# Swapping side chains on a nanobody against CcmA

The target is the cell shape determination protein CcmA from Bacteroidota.

Target sequence: MKKKVGVMADSPDRLNVIVEGSKIIGDFIAESNVRIDGEIQGNVSSSAKIVIGQTGTITGNLICADADVEGRIEGTLKVEGLLTLRSKAKVTGEIVTAKIQIEEGAEFSGQCKMSNFSSETATSRSKENSLQEDVVY

Starting nanobody, numbered sequentially along the chain: EVQLVESGGGLVQPGRSLTLSCAASGFISDSDIMGWYRQAPGKQRELVAAILEVVTIYADSVKGRFTISRDNAKNSIYLQMNSLRPEDTALYYCARERWTRSSGWSVVWGQGTQVTVSS

Structure prediction before any mutation:
């Protein structure tokens, strides 16, 4: 029986931080939460949450599970779940997200398209009317 | 100049599976967002799944049932669709999305492949 190869390198409770003054030209790929207070010219992707601090800037594309933006993004933002634009956020480009919260003062220029929200397939709420009783209420 | 050609659509019964393929002619960068969108009659085109590098996202309605994947050697993108439902009936489009500082956002669409789920 083969051993599992590898240990989870990153856990969702870990945080990668790109501190103010840092600059990355290239792609940043993570499985962890990410906080960006520096500059990235390229793509940023995480299977967890990305936070763009007030000093953070992204020029490129961003894919993540959830996002919280205080800083600046020029490009495309695809968020699986919740995108929050804080009051000083500046986003130019295209947004696709399931849910969006926008604080007063946030600036957005471009297009925002909502992905299909959870449409729970309407599970029939038929009470199992086992030939037992109809429930009368 | 890149062209995307979808294939693999068809008529299937509920609960069955299909695999859609998208072959790209021309260069697709690892930095491009590749995606599958769908449009049902009378509805707006909606995101189904997207992939950037190794990170994937899905619409809630397909999460757990659909899987996007990318094969750079074949210059192709796939959508595995399991447990298909009548609500999945739509024209499915492959898309390449690219952002550059000089050109801004751009998208290339395929022509689409029809998926029909009905008994």

All structures and outcomes here come from comparing computer predictions, and none has been measured.

## 1. Glu53Pro

Q: What does proline do in place of Glu53 in the binder's CDR2 loop?

A: The variant is predicted to bind worse than the start. Glu53 lies near the like-charged target Asp27, but it also rests against target Ile29. Proline may sacrifice that packing or distort the loop, though without a reliable pose the cause is uncertain.

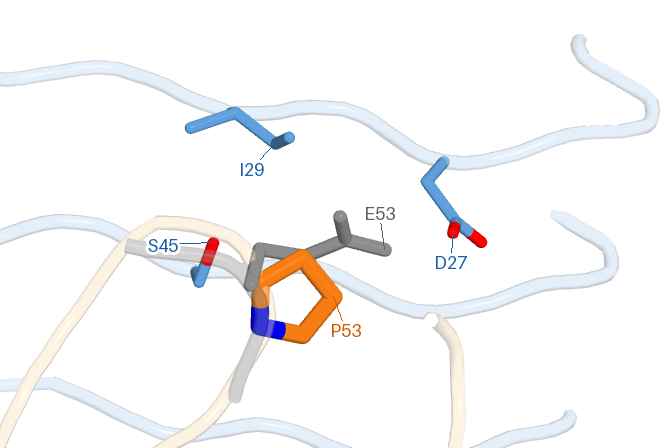
Glu53Pro overlaid on the earlier pose near target Asp27 and Ile29, with the old side chain gray, the new one orange and target residues blue. Throughout, dashed lines are the polar contacts of just the one model drawn; the text counts only contacts that most of the models share.

## 2. Ala59Thr + Trp99Leu

Q: How does threonine in CDR2 fare alongside leucine in CDR3?

A: Predicted binding is worse, so the start remains the current lead. Binder Ala59 has no consistent contact, while Trp99 covers target Thr59 and Gly60. Losing the broad ring is a plausible cause, but the swaps come together and the variant cannot be placed with confidence.

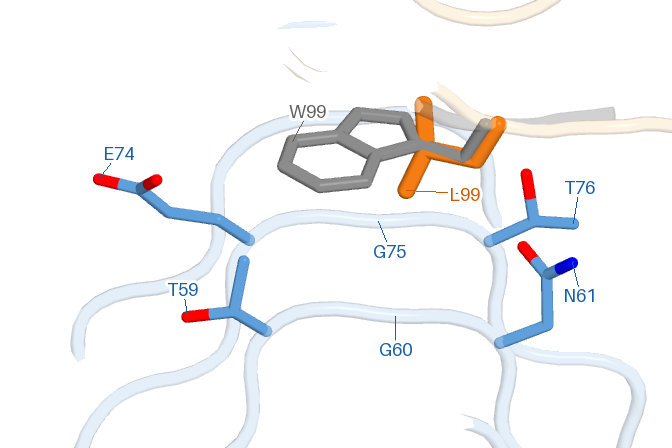
Trp99Leu beside target Thr59, Gly60 and Asn61.

## 3. Glu53Tyr + Arg101His

Q: What if rings replace charged side chains in CDR2 and CDR3?

A: This pair is predicted to bind better and becomes the current lead. Tyr53 removes the like-charge pairing with target Asp27, hydrogen bonds to it, and lies against both it and Ile29. His101 packs and hydrogen bonds with target Gln41, which arginine only grazed. Elsewhere, binder Asp60 meets target Asn116, and binder Ser31 loses its hydrogen bond to Asp27. Either swap, or both, could supply the gain.

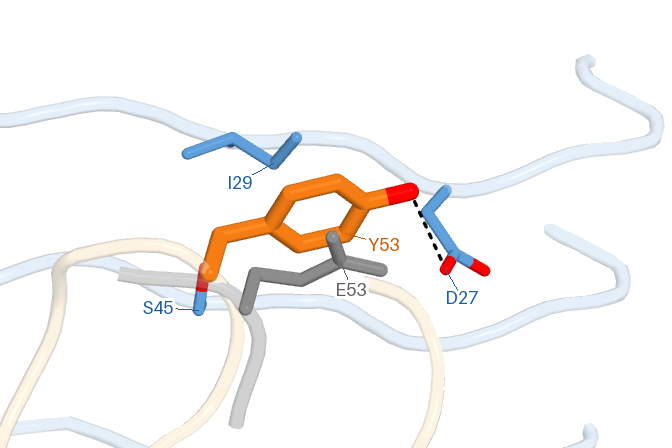
Glu53Tyr beside target Asp27, Ile29 and Ser45.

## 4. Val55Ser

Q: What happens when Val55 in CDR2 becomes serine?

A: It is predicted to bind worse than the current lead, and no dependable pose emerges. Valine nestles against target Ser45 and Ser46. Even polar residues offer surface to pack against, and the smaller serine probably covers less of it.

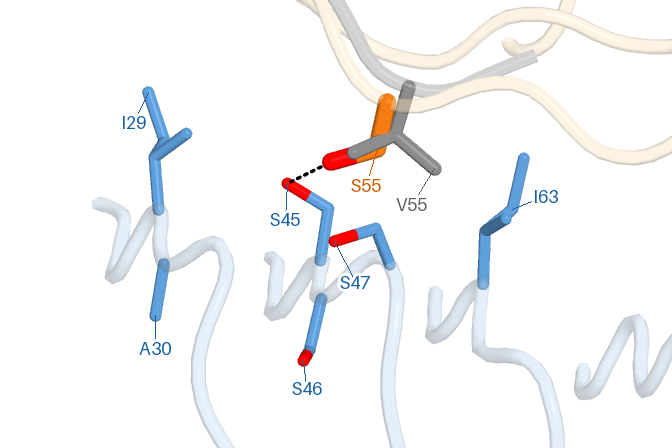
Val55Ser near target Ser45, Ser46 and Ser47.

## 5. Ser31Thr + His101Arg

Q: How about threonine in CDR1, with arginine restored in CDR3?

A: The modelled binding is worse. Binder residue 31 keeps its backbone hydrogen bond to target Asn43, whereas Arg101 gives up histidine's hydrogen bond and packing with target Gln41. That suggests histidine is useful, although a cost from threonine cannot be excluded.

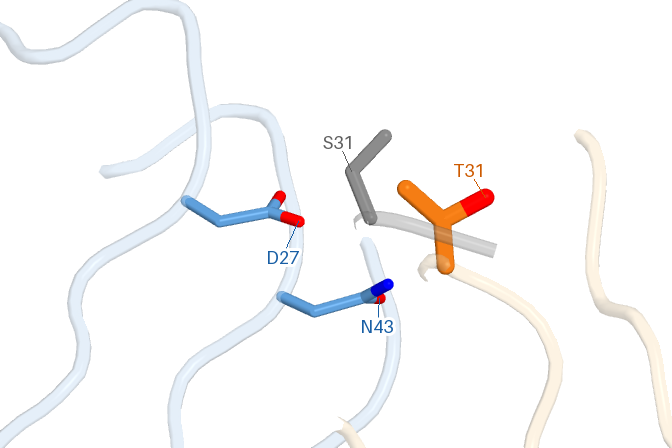
Ser31Thr beside target Asp27 and Asn43.

## 6. Ile33Pro + Ile57Val

Q: What comes of replacing one isoleucine in CDR1 and another in CDR2?

A: The variant is predicted to bind worse. Ile33 contacts target Asn61, Ile63 and Lys78, while proline meets only Asn43. Val57 retains target Ile63 and Glu80 but no longer reaches Lys78. Binder Leu47 and Ala50 now touch that lysine, and Trp99 reaches target Gln41, but binder Tyr37 loses its hydrogen bond to Lys78. The new packing apparently fails to compensate, and neither swap can be blamed alone.

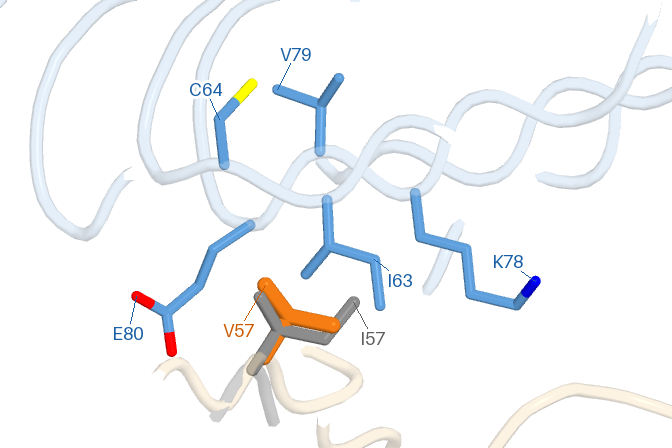
Ile57Val near target Ile63, Lys78 and Glu80.

## 7. Ile51Val

Q: Does trimming Ile51 in CDR2 make a difference?

A: Predicted binding is about the same, and the current lead keeps isoleucine. Both side chains merely brush target Ile63, so the missing carbon probably contributes little to the interface.

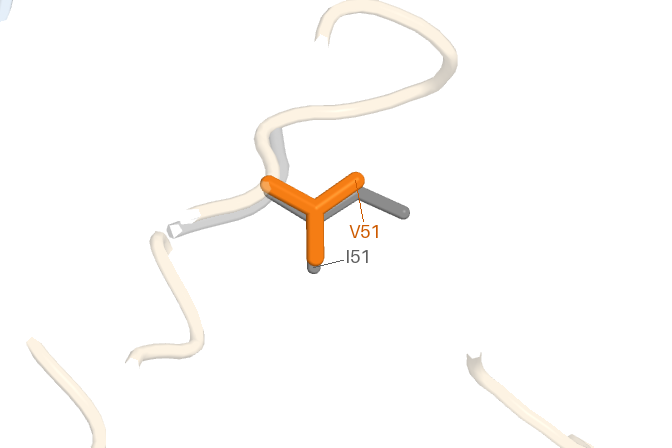
Ile51Val, with no target residue near enough to draw.

## 8. Trp105Arg

Q: What does arginine do in place of Trp105 in CDR3?

A: It is predicted to bind better, and the swap is carried forward. Direct contacts explain little: tryptophan skims target Thr76, and arginine skims Thr76 and Asn61. However, binder Trp99 gains packing against target Gln41 and Gly42, so the benefit may come from how the loop settles.

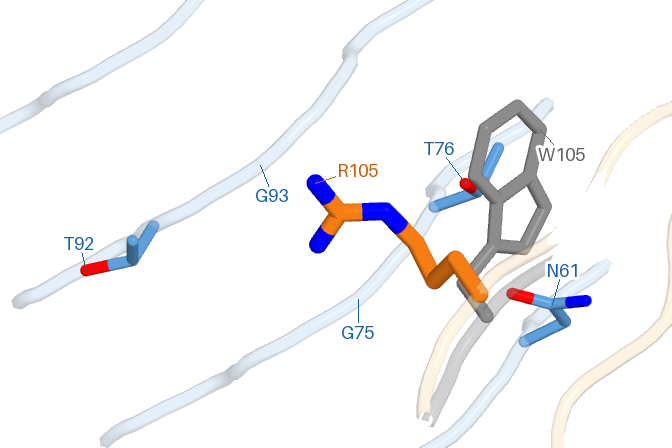
Trp105Arg near target Asn61, Gly75 and Thr76.

## 9. Tyr53Lys

Q: How does a positive charge fare at binder position 53?

A: The variant is predicted to bind far worse. Lysine forms a salt bridge with target Asp27 and still lies against Asp27 and Ile29, while binder Ser31 regains its hydrogen bond to Asp27. Against that, tyrosine's hydrogen bond is gone and binder Trp99 loses target Gln41 and Gly42. These contacts hardly explain so large a drop, but complementary charge seems no substitute for tyrosine here.

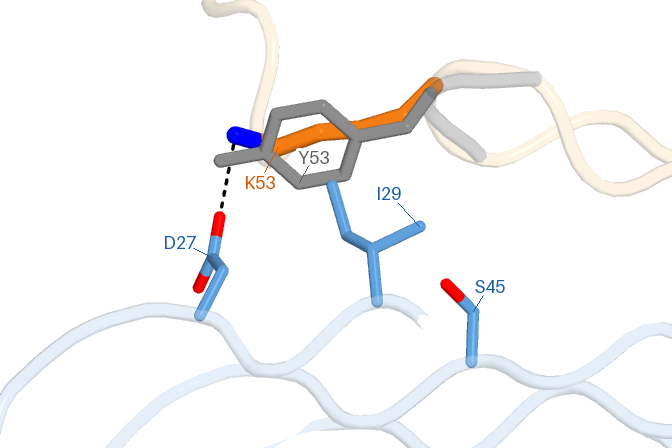
Tyr53Lys beside target Asp27, Ile29 and Ser45.

## 10. Val55Gln

Q: What about a longer, polar side chain at binder position 55?

A: Binding is predicted to be worse. Glutamine and valine both touch target Ser45, Ser46 and Ser47, so the contacts offer no clear reason. Taken with the serine variant, this suggests a preference for a compact, nonpolar group.

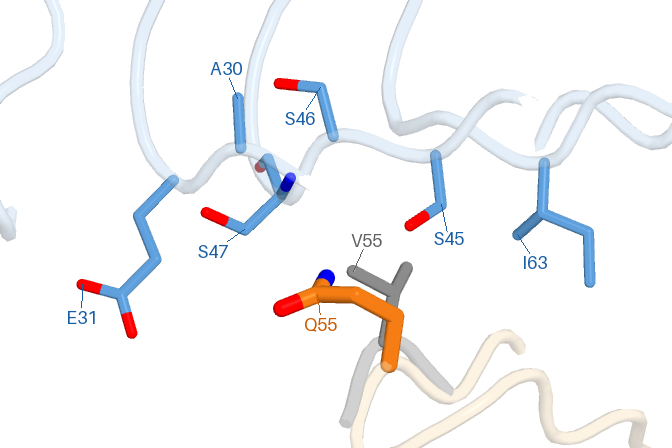
Val55Gln near target Ser45, Ser46 and Ser47.

## 11. Ala50Met

Q: What if Ala50 in CDR2 grows into methionine?

A: This swap is predicted to bind worse. Alanine scarcely reaches target Ile63 and Lys78, whereas methionine presses against Lys78. That lysine loses its hydrogen bond with binder Tyr37 and now lies near the like-charged binder Arg105. Binder Trp99 also trades target Gln41 and Gly42 for Gly75. The added bulk seems to disturb its neighbours.

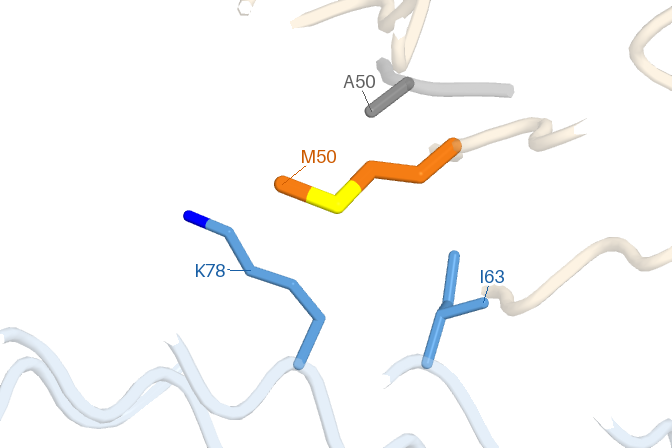
Ala50Met beside target Ile63 and Lys78.

## 12. Ile33Thr

Q: How does threonine compare with Ile33 in CDR1?

A: Threonine is predicted to bind better and joins the current lead. It stays against target Lys78 but lets go of Asn61 and Ile63, while binder Trp99 gains a backbone hydrogen bond to target Asn43. A smaller, still branched residue may give CDR3 room to settle. Unlike the earlier variant containing Pro33, this one preserves the bond from binder Tyr37 to Lys78.

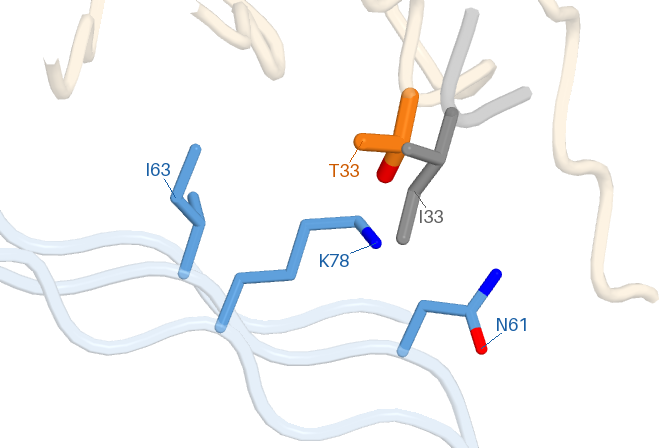
Ile33Thr beside target Asn61, Ile63 and Lys78.

## 13. Ala59Leu

Q: What does a larger nonpolar residue do at position 59 in CDR2?

A: Predicted binding is essentially unchanged, so alanine stays. Leucine turns a glancing contact with target Ser115 into real packing, which apparently adds little at this spot.

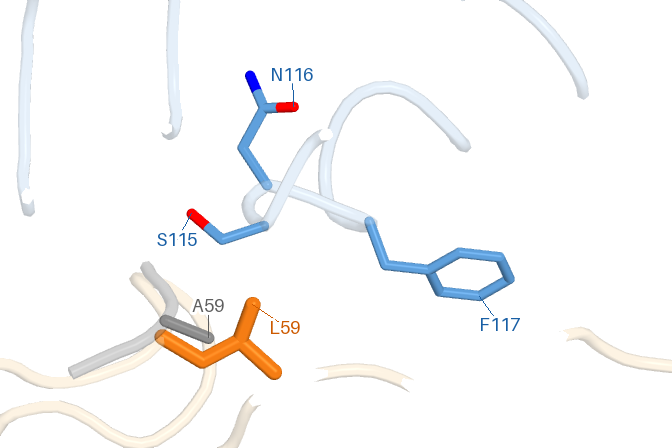
Ala59Leu near target Ser115, Asn116 and Phe117.

## 14. Glu97Asp + Trp99Leu

Q: What happens when these two CDR3 side chains shrink?

A: Together they are predicted to bind far worse. Asp97 keeps the salt bridge to target Lys78, sheds a like-charge pairing with Glu94 and adds a hydrogen bond to Asn61. Leu99, however, holds only target Gly42 and Gly60, losing Gln41, Thr59 and the backbone bond to Asn43. Lys78 also loses binder Tyr37 and sits near binder Arg105. Both variants containing Leu99 fare poorly, suggesting that this glycine-bearing surface suits a flat ring, though neither isolates that swap.

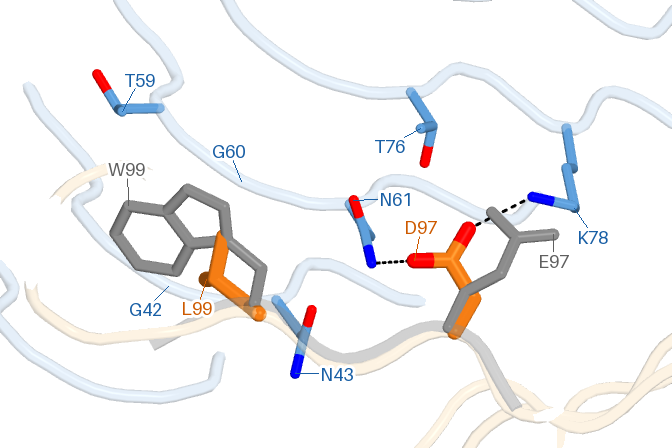
Glu97Asp + Trp99Leu near target Gly42, Gly60, Asn61 and Lys78.

## 15. Tyr53Ile + Ser102Gly

Q: How does isoleucine in CDR2 combine with glycine in CDR3?

A: The prediction is for far worse binding, with no trustworthy pose. Isoleucine cannot reproduce tyrosine's side-chain hydrogen bond to target Asp27. Binder Ser102 has no stable target partner, but glycine could loosen its loop. The two effects cannot be separated.

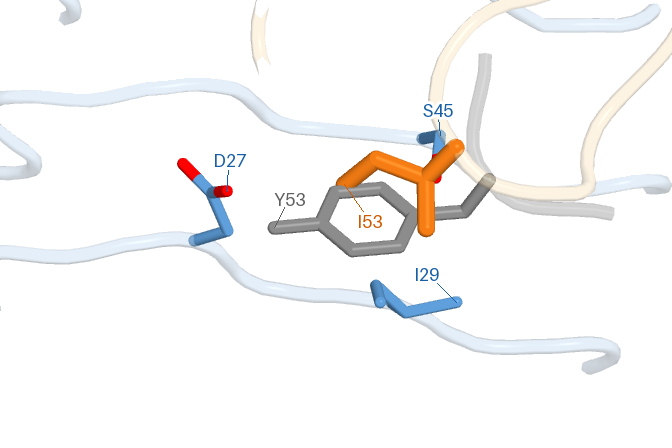
Tyr53Ile beside target Asp27, Ile29 and Ser45.

## 16. Leu52Val

Q: What follows from shortening Leu52 in CDR2?

A: The variant is predicted to bind worse. Leucine spans target Asn43, Ser45 and Ile63, while valine reaches only Ile63, and the pose shifts. Binder Glu97 leaves target Glu94 to pack and hydrogen bond with Thr76, but binder Tyr37 and Trp99 lose their hydrogen bonds. Leucine's reach probably helps seat the nanobody.

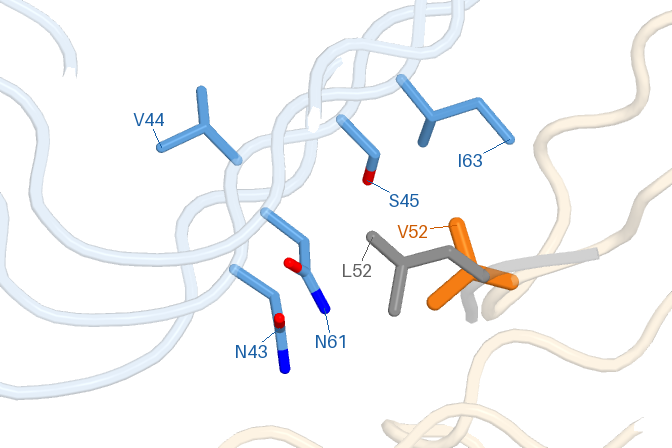
Leu52Val near target Asn43, Ser45 and Ile63.

## What CcmA wants from a binder

The best design carries Ile33Thr + Glu53Tyr + Arg101His + Trp105Arg. It is predicted to bind far better than the start, with a confidently modelled interface.

Final sequence: EVQLVESGGGLVQPGRSLTLSCAASGFISDSDTMGWYRQAPGKQRELVAAILYVVTIYADSVKGRFTISRDNAKNSIYLQMNSLRPEDTALYYCARERWTHSSGRSVVWGQGTQVTVSS

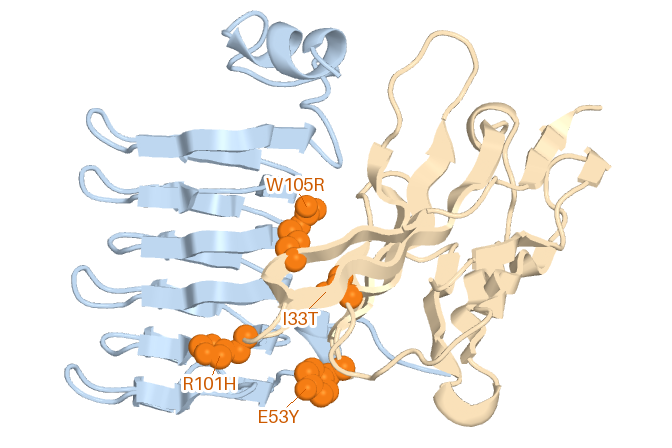
The final complex, with the target pale blue, the binder pale orange and side chains that differ from the start as orange spheres.

The predictions favor close packing across the target's strands. In CDR2, that means Leu52 for reach, compact Val55 against the target's serines, and Tyr53 offering a ring and hydroxyl to target Asp27 and Ile29. Binder Ile57, the Tyr58 backbone and Lys63 engage target Glu80, while framework Leu47 and Asp60 meet target Val96 and Asn116, respectively.

In CDR3, the favored design lays a broad Trp99 over target Gly42 and Gly60 and hydrogen bonds His101 to target Gln41, though evidence for both comes from paired swaps. In the final model, binder Arg105 makes a hydrogen bond to target Thr76 and a salt bridge to Glu94.

Around target Lys78, the predictions favor small binder residues, Thr33 and Ala50, with a salt bridge from Glu97 and a hydrogen bond from Tyr37. Every variant seen to lose that hydrogen bond is predicted to bind worse. The predictions also argue against bulk at binder position 50, shortening at 52, lysine or proline at 53 and polar residues at 55.